On the ribosome maturation factor RimM from a Dehalococcoidia bacterium, the binder covers a patch of β-strands and their neighbouring loops. Leucine and valine side chains give this surface a hydrophobic centre, with glutamates along one edge and arginines off to another side.

Target sequence: MTASAAPPPPSHPGGPTEPREGFVAVGRVLRPHGNTGELRVAPFNPDLPNLQLDGEVYLQGERRRIERVRWDKGRVLLKLEGLERRGQVEDTRGELLEVAEDELLLQADAYLVSDIVGLEVVREDGRSLGRVSEVLHTGANDVYVVQGPSGETLIPAIAPVVEAVDVANGVLRITNELGLGDESS

Starting design, a 94-residue minibinder: SLNVQFNVDPDDVKKSESKDGKRLIFEFEQDGKTVILDISKDYIRSKGFNPDKLTPKQPFFLGPLEAILARALKEGSAKIEEKDGVITYTISPN

This is the structural model for those sequences.
């Protein structure tokens, strides 16, 4: 039954549990950061261009461009256009960052599932982990299920992990840094 | 689609091991509830992860953890129990 509905993001006490009709939640504001209007955000899918420099998101119904983005301990610090001081963002705790469904598709570096399934997954060091057999849609980041002679490997489809997708040559390259696939041998 | 996004600061996730050393336990607060992920190390290895590197101190720690839960839910390897404000996912090889 979970395949038929857009899953809600995990809720935060005191904040919305569902995005607005016609929108997709791409992250949740955890708290203001610093005094210059930055927000600490829990991203739902950090690979979407919406949480990148010049991406556009809605916060409290207002459309705003991302002027700065940086990582801090597995979270994203965002500076949004027009929000310049901490006082302007004090009431955003628990709020969803949203993108219109049409804009999400236009802003994504979208690979069709059919383009991804079957690609050979190769680490930076040249080791093949096998081929993508399935893509799991989690409501946040996608997960590539890779089947190889040594077993299954799960690859979070996030930018620090996936280095290149080369559909023309049938290859998906991933980082060594996280040791993905080391235990499959 | 499954929704397994963890809306939590990684620094607030507690990691521990079972007494026999065969399982990892992750505990955090989300949505007014305590979430417990109780995961066999064998299961973690079977999905291509190193249990020793699955720690809140690693960059992007939540991605692999979310991937493990999503896969376990889809393939039926997770038992779910919720009571008294605690949700426990117990994940083992089938």
């Amino acid at each position: 039954m979970t395949a038929s509905a857009a899953p809600p993001p995990p809720s935060h006490p005191g904040g919305p549990t569902e995005p607005r009709e016609g929108f997709v939640a791409v992250g949740r504001v955890l708290r203001p950061h610093g005094n210059t209007g930055e927000l600490r955000v829990a991203p739902f899918n950090p690979d979407l261009p919406n949480l990148q420099l010049d991406g556009e998101v809605y916060l409290q119904g207002e459309r705003r461009r991302i002027e700065r983005v940086r990582w801090d301990k597995g979270r994203v610090l965002l500076k949004l256009e027009g929000l310049e001081r901490r006082g302007q963002v004090e009431d955003t705790r628990g709020e969803l960052l949203e993108v219109a469904e049409d804009e999400l598709l236009l802003q994504a570096d979208a690979y069709l599932v059919s383009d991804i399934v079957g690609l050979e997954v190769v680490r930076e060091d040249g080791r093949s982990l096998g081929r993508v057999s399935e893509v799991l849609h989690t409501g946040a980041n996608d997960v590539y299920v890779v089947q190889g002679p040594s077993g299954e490997t799960l690859i979070p489809a996030i930018a620090p992990v996936v280095e290149a997708v080369d559909v023309a040559n049938g290859v998906l390259r991933i980082t060594n840094e996280l040791g993905l696939g080391d235990e499959s041998s | 689609s499954l929704n397994v996004q963890f809306n939590v600061d990684p620094d607030d996730v507690k990691k521990s091991e079972s007494k026999d050393g065969k399982r990892l336990i992750f505990e955090f607060e989300q949505d007014g509830k305590t979430v417990i992920l109780d995961i066999s190390k064998d299961y973690i290895r079977s999905k291509g992860f190193n249990p020793d590197k699955l720690t809140p101190k690693q960059p992007f720690f939540l991605g692999p953890l979310e991937a493990i839960l999503a896969r376990a839910l889809k393939e039926g390897s997770a038992k779910i129990e919720e009571k008294d404000g605690v949700i426990t996912y117990t994940i083992s090889p089938n």

All structures here are computed, and each effect reflects how a prediction rates the interface rather than any measurement.

## Mutant 1: F60Y

Problem: The binder's Phe60 lies in a loop, against target Trp71, Ile158 and Pro160. What does adding a hydroxyl with F60Y do?

Solution: The modelled interaction gets much stronger, and the substitution is kept. Tyr60 retains Ile158 and Pro160, leaves Trp71 and reaches Gly74 and Val161. Binder Asn50 and Lys53 also gain contact with target Gly179. The hydroxyl shows no hydrogen bond, so the benefit may come from a better seating of the ring and the surrounding loops.

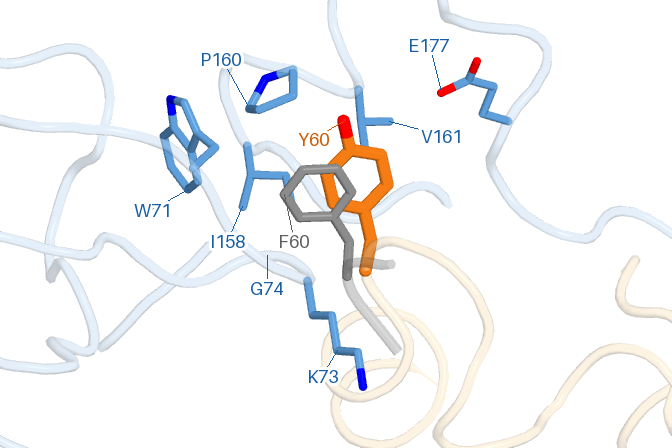
F60Y near target Trp71, Gly74, Ile158, Pro160 and Val161, with the old side chain gray, the new one orange and target residues blue. Only one of the repeated predictions is pictured each time, with dashes for its possible hydrogen bonds; the description keeps to bonds found in a majority of the models.

## Mutant 2: N50G

Problem: Binder Asn50, in a loop, forms a backbone hydrogen bond with target Gly179. Does its side chain matter, as tested by N50G?

Solution: The substitution is predicted to be very harmful and is dropped. The binder shifts, Gly50 only grazes target Glu183, and the backbone bonds from binder positions 50 and 48 to Gly179 and Glu152 disappear. Glycine probably leaves the loop too flexible to hold them.

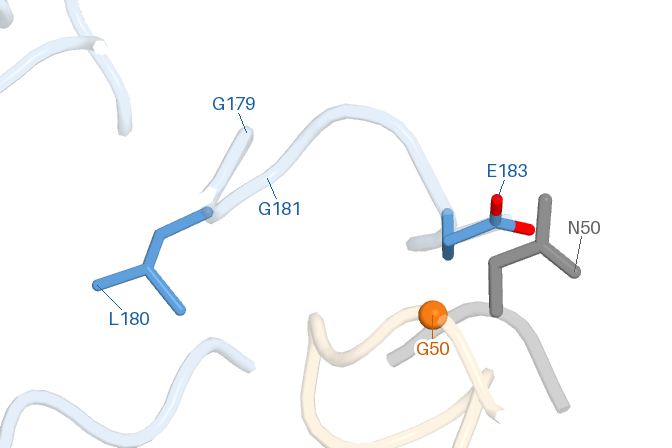
N50G beside target Gly179, Leu180, Gly181 and Glu183.

## Mutant 3: F49Y

Problem: In the same binder loop, Phe49 rests on target Leu154 and Leu180. How does F49Y fare between these leucines?

Solution: This mutant strengthens the modelled interaction and becomes the best design so far. Tyr49 keeps both leucines, adds Leu178 and Gly179, and hydrogen-bonds to the Leu154 backbone. Tyrosine likely fits because its ring covers hydrophobic surface while its hydroxyl finds a polar partner.

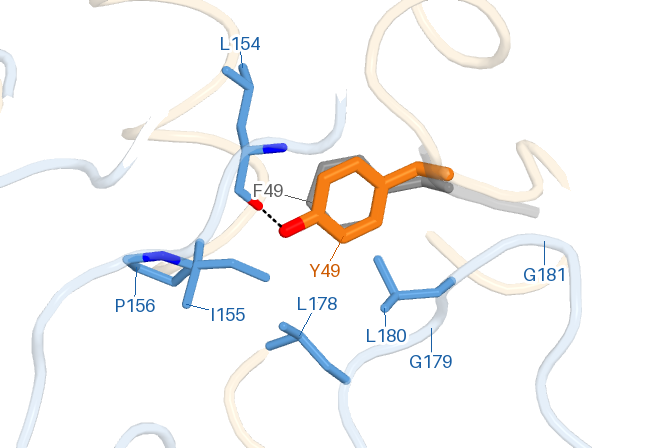
F49Y among target Leu154, Leu178, Gly179 and Leu180.

## Mutant 4: V4E

Problem: Val4, near the binder's N-terminus, shares a backbone hydrogen bond with target Thr138. What follows from introducing a charge with V4E?

Solution: V4E is predicted to be harmless but no help, so valine stays. Glu4 only brushes Thr138, while binder Gln58 gains contact with target Gly179. Either the backbone bond contributes little or the new contact offsets its loss.

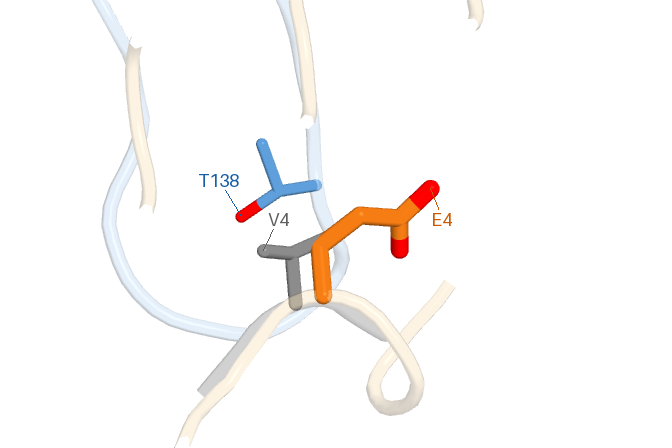
V4E next to target Thr138.

## Mutant 5: E66Q

Problem: Glu66, in the binder's second helix, makes only glancing contact with target Arg75 and Asn141. What happens when E66Q removes its charge?

Solution: The modelled interaction gets stronger, and Gln66 is carried forward. It hydrogen-bonds to target Thr138. The amide has glutamate's reach but can donate hydrogen bonds as well as accept them, which may explain the gain.

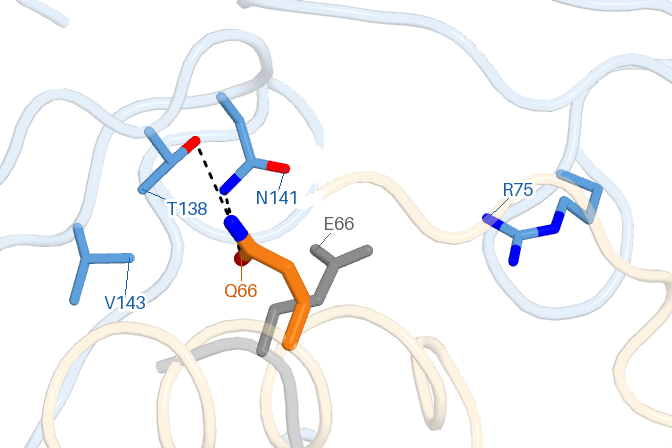
E66Q with target Arg75, Thr138 and Asn141.

## Mutant 6: Y49A

Problem: Binder Tyr49 bonds to the target's Leu154 backbone and lies against Leu154, Leu178, Gly179 and Leu180. What is the effect of trimming it with Y49A?

Solution: A far weaker modelled interaction results, so tyrosine remains. Ala49 scarcely reaches Leu180, and neighbouring binder Asn50 loses its bond to Gly179. The ring appears both to fill the space between the leucines and to steady its own loop.

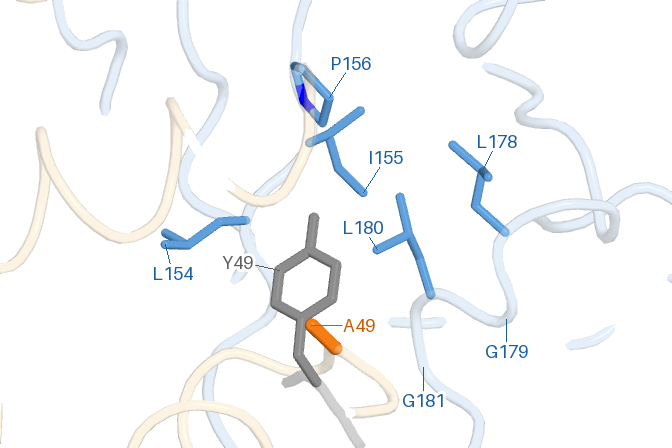
Y49A amid target Leu154, Leu178, Gly179 and Leu180.

## Mutant 7: D9Y

Problem: Asp9, in a binder loop, forms salt bridges with target Arg31 and Arg40. How does the design respond to an aromatic ring here, D9Y?

Solution: The modelled interaction is about as strong as before, and the substitution is not adopted. Tyr9 finds no lasting partner, and the binder shifts. The salt bridges seem dispensable, perhaps because water competes for charges at the rim of an interface.

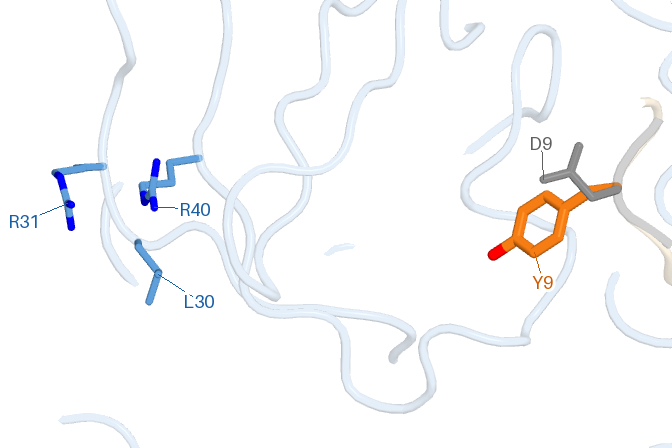
D9Y near target Leu30, Arg31 and Arg40.

## Mutant 8: K47A

Problem: Lys47, in the binder's first helix, lies against target Glu152 and Leu154, with a salt bridge to the former and a backbone bond to the latter. What does K47A do?

Solution: It is predicted to be harmful, and lysine stays. Ala47 preserves the Leu154 contacts but loses Glu152, and binder Arg71 loses its hold on target Glu134 and Val145. Lys47 probably belongs to a network of positive charges matching this acidic edge.

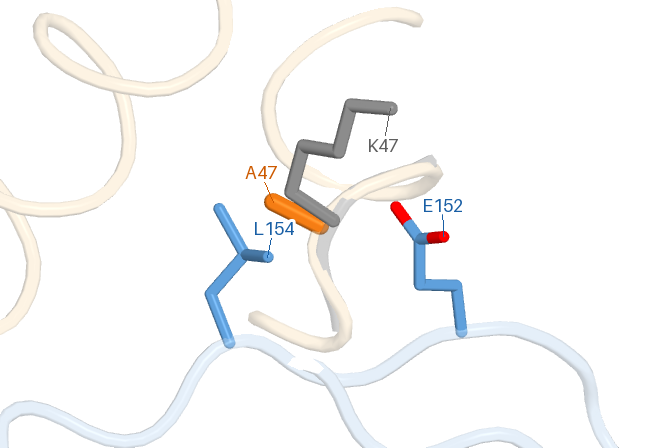
K47A beside target Glu152 and Leu154.

## Mutant 9: A67E

Problem: Ala67, in the binder's second helix, sits against target Val143 and Leu154. How does the longer, charged side chain of A67E fare?

Solution: The predicted harm is large, and the mutant is discarded. No reliable binding arrangement emerges, so new contacts cannot be described. Forcing a carboxylate against hydrophobic side chains would plausibly cost both room and hydration.

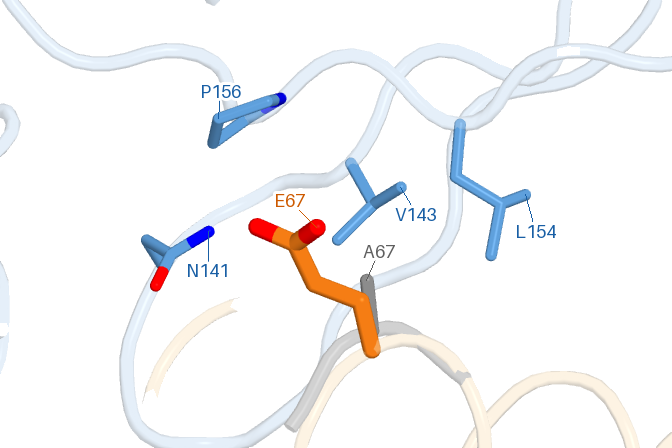
A67E with target Val143, Leu154 and Pro156.

## Mutant 10: Q66D

Problem: The binder's Gln66 hydrogen-bonds to target Thr138, with Arg75 nearby. What comes of the shorter, acidic side chain of Q66D?

Solution: The modelled interaction gets weaker, so glutamine is retained. Asp66 forms a salt bridge with Arg75 but gives up Thr138. Since glutamine outperforms both acids, the neutral hydrogen bond seems more valuable here than a negative charge.

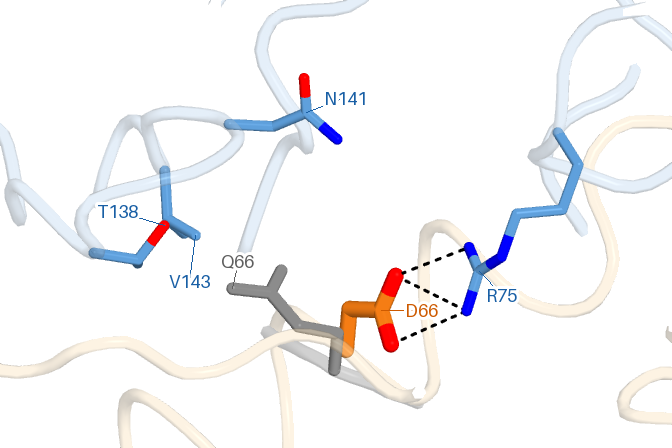
Q66D with target Arg75, Thr138 and Asn141.

## Mutant 11: Q5M

Problem: Gln5, in the binder's N-terminal loop, touches target Ala140. Does the more hydrophobic Q5M make a difference?

Solution: The modelled interaction is essentially unchanged, and Gln5 stays. Met5 keeps Ala140 and adds target Phe44, but this extra hydrophobic contact apparently counts for little.

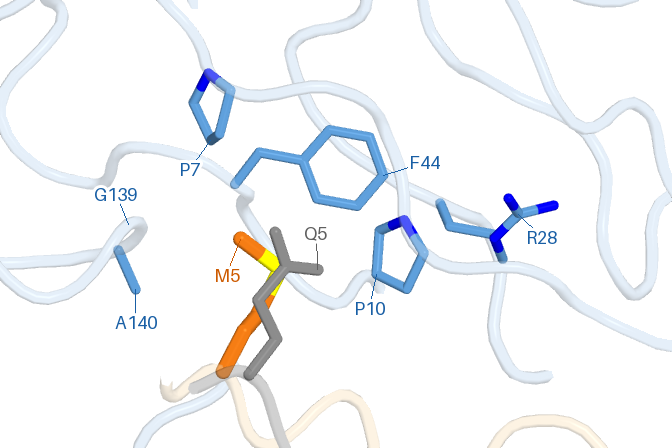
Q5M near target Phe44 and Ala140.

## Mutant 12: D12N

Problem: Asp12, in a binder loop, has no consistent contact with the target. What does neutralising it with D12N do?

Solution: The prediction is a harmless substitution with no benefit, and it is left out. Asn12 also lacks a steady partner, which suggests that this position lies outside the working interface.

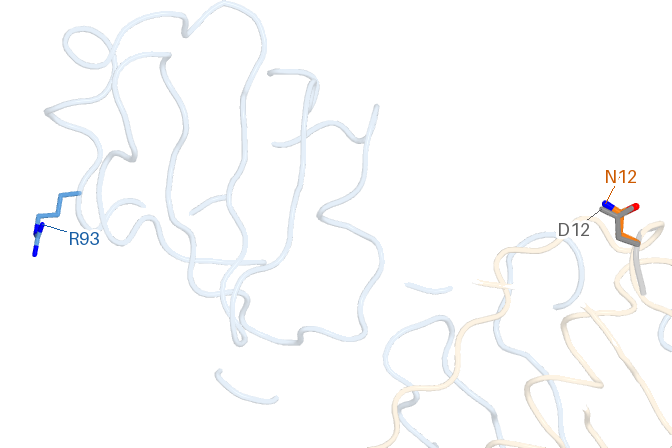
D12N with target Arg93.

## Mutant 13: Q5S

Problem: Binder Gln5 still rests on target Ala140. What happens when Q5S shortens it?

Solution: Predicted strength holds about level, leaving the best design so far unchanged. Ser5 hardly reaches Ala140, and contacts from binder Asp9 to Arg31 and from Tyr60 to Glu177 loosen. With glutamine, methionine and serine performing alike, this side chain seems to carry little load.

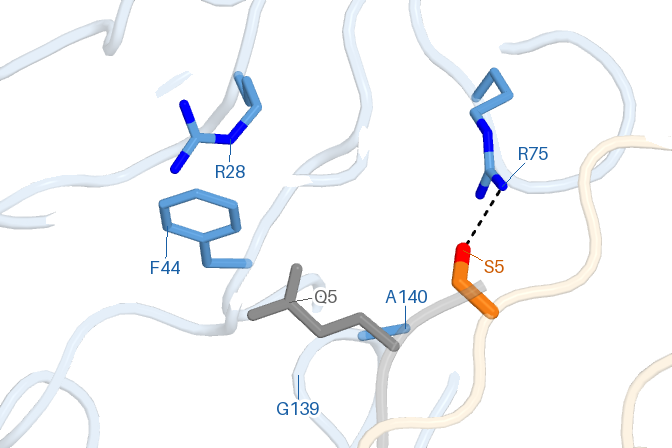
Q5S near target Phe44 and Ala140.

## Mutant 14: A67P

Problem: Binder Ala67 presents its methyl group to target Val143 and Leu154. How does a compact, nonpolar ring, A67P, behave there?

Solution: The modelled interaction weakens sharply, so alanine is kept. Pro67 retains both contacts and adds Pro156, while binder Tyr60 loses target Val161. The contacts alone do not explain so large a drop. Proline lacks the backbone NH used in helical hydrogen bonds, and may distort the helix or crowd a tight site.

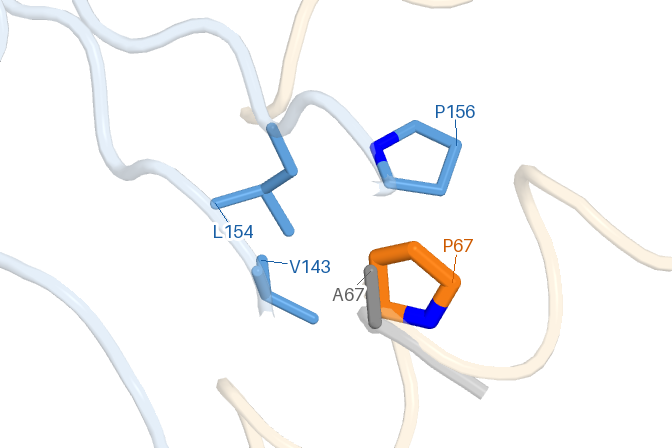
A67P against target Val143, Leu154 and Pro156.

## Mutant 15: A67F

Problem: Target Val143 and Leu154, the partners of binder Ala67, are both hydrophobic. What does offering them an aromatic ring with A67F do?

Solution: A67F is predicted to be severely harmful and is set aside. The model cannot place the binder with confidence. Glutamate, proline and phenylalanine differ in chemistry but are all larger than alanine, so lack of room is the simplest shared explanation.

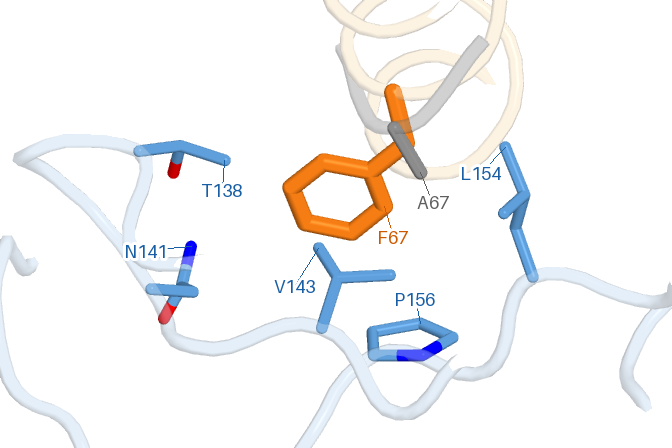
A67F with target Val143, Leu154 and Pro156.

## What this target wants

The best design overall combines F60Y, F49Y and E66Q. Its modelled interaction is far stronger than that of the starting design, and its interface is predicted with confidence.

Final design: SLNVQFNVDPDDVKKSESKDGKRLIFEFEQDGKTVILDISKDYIRSKGYNPDKLTPKQPYFLGPLQAILARALKEGSAKIEEKDGVITYTISPN

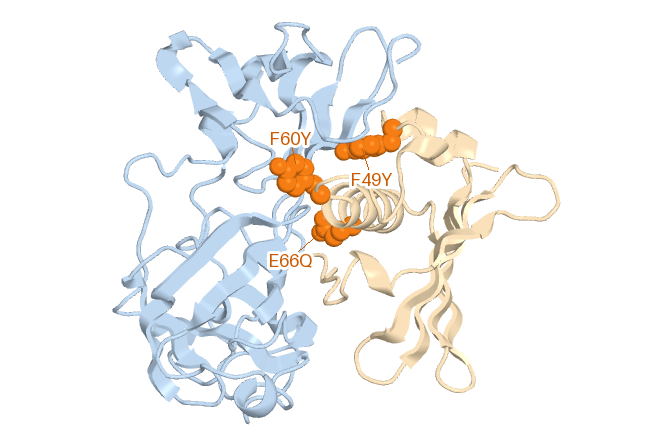
The final complex, with the target pale blue, the binder pale orange and the side chains that differ from the start as orange spheres.

The predictions favor tyrosine at two binder loop positions. Tyr49 lies among target Leu154, Leu178 and Leu180 and bonds to the Leu154 backbone, while Tyr60 covers Pro160 and Val161. In the second helix, they favor a small alanine at 67 against Val143 and Leu154, and a neutral glutamine at 66 that reaches Thr138.

The acidic edge appears to want positive charge. Binder Lys47 pairs with target Glu152, and Arg71 and Lys74, both untested, pair with Glu134. Binder positions 4, 5, 9 and 12 tolerate the substitutions tried without gaining from them.

The predictions argue against bulk or proline at binder position 67, an acid at 66, trimming 47 or 49 to alanine, and glycine at 50, where the loop's backbone bonds to the target.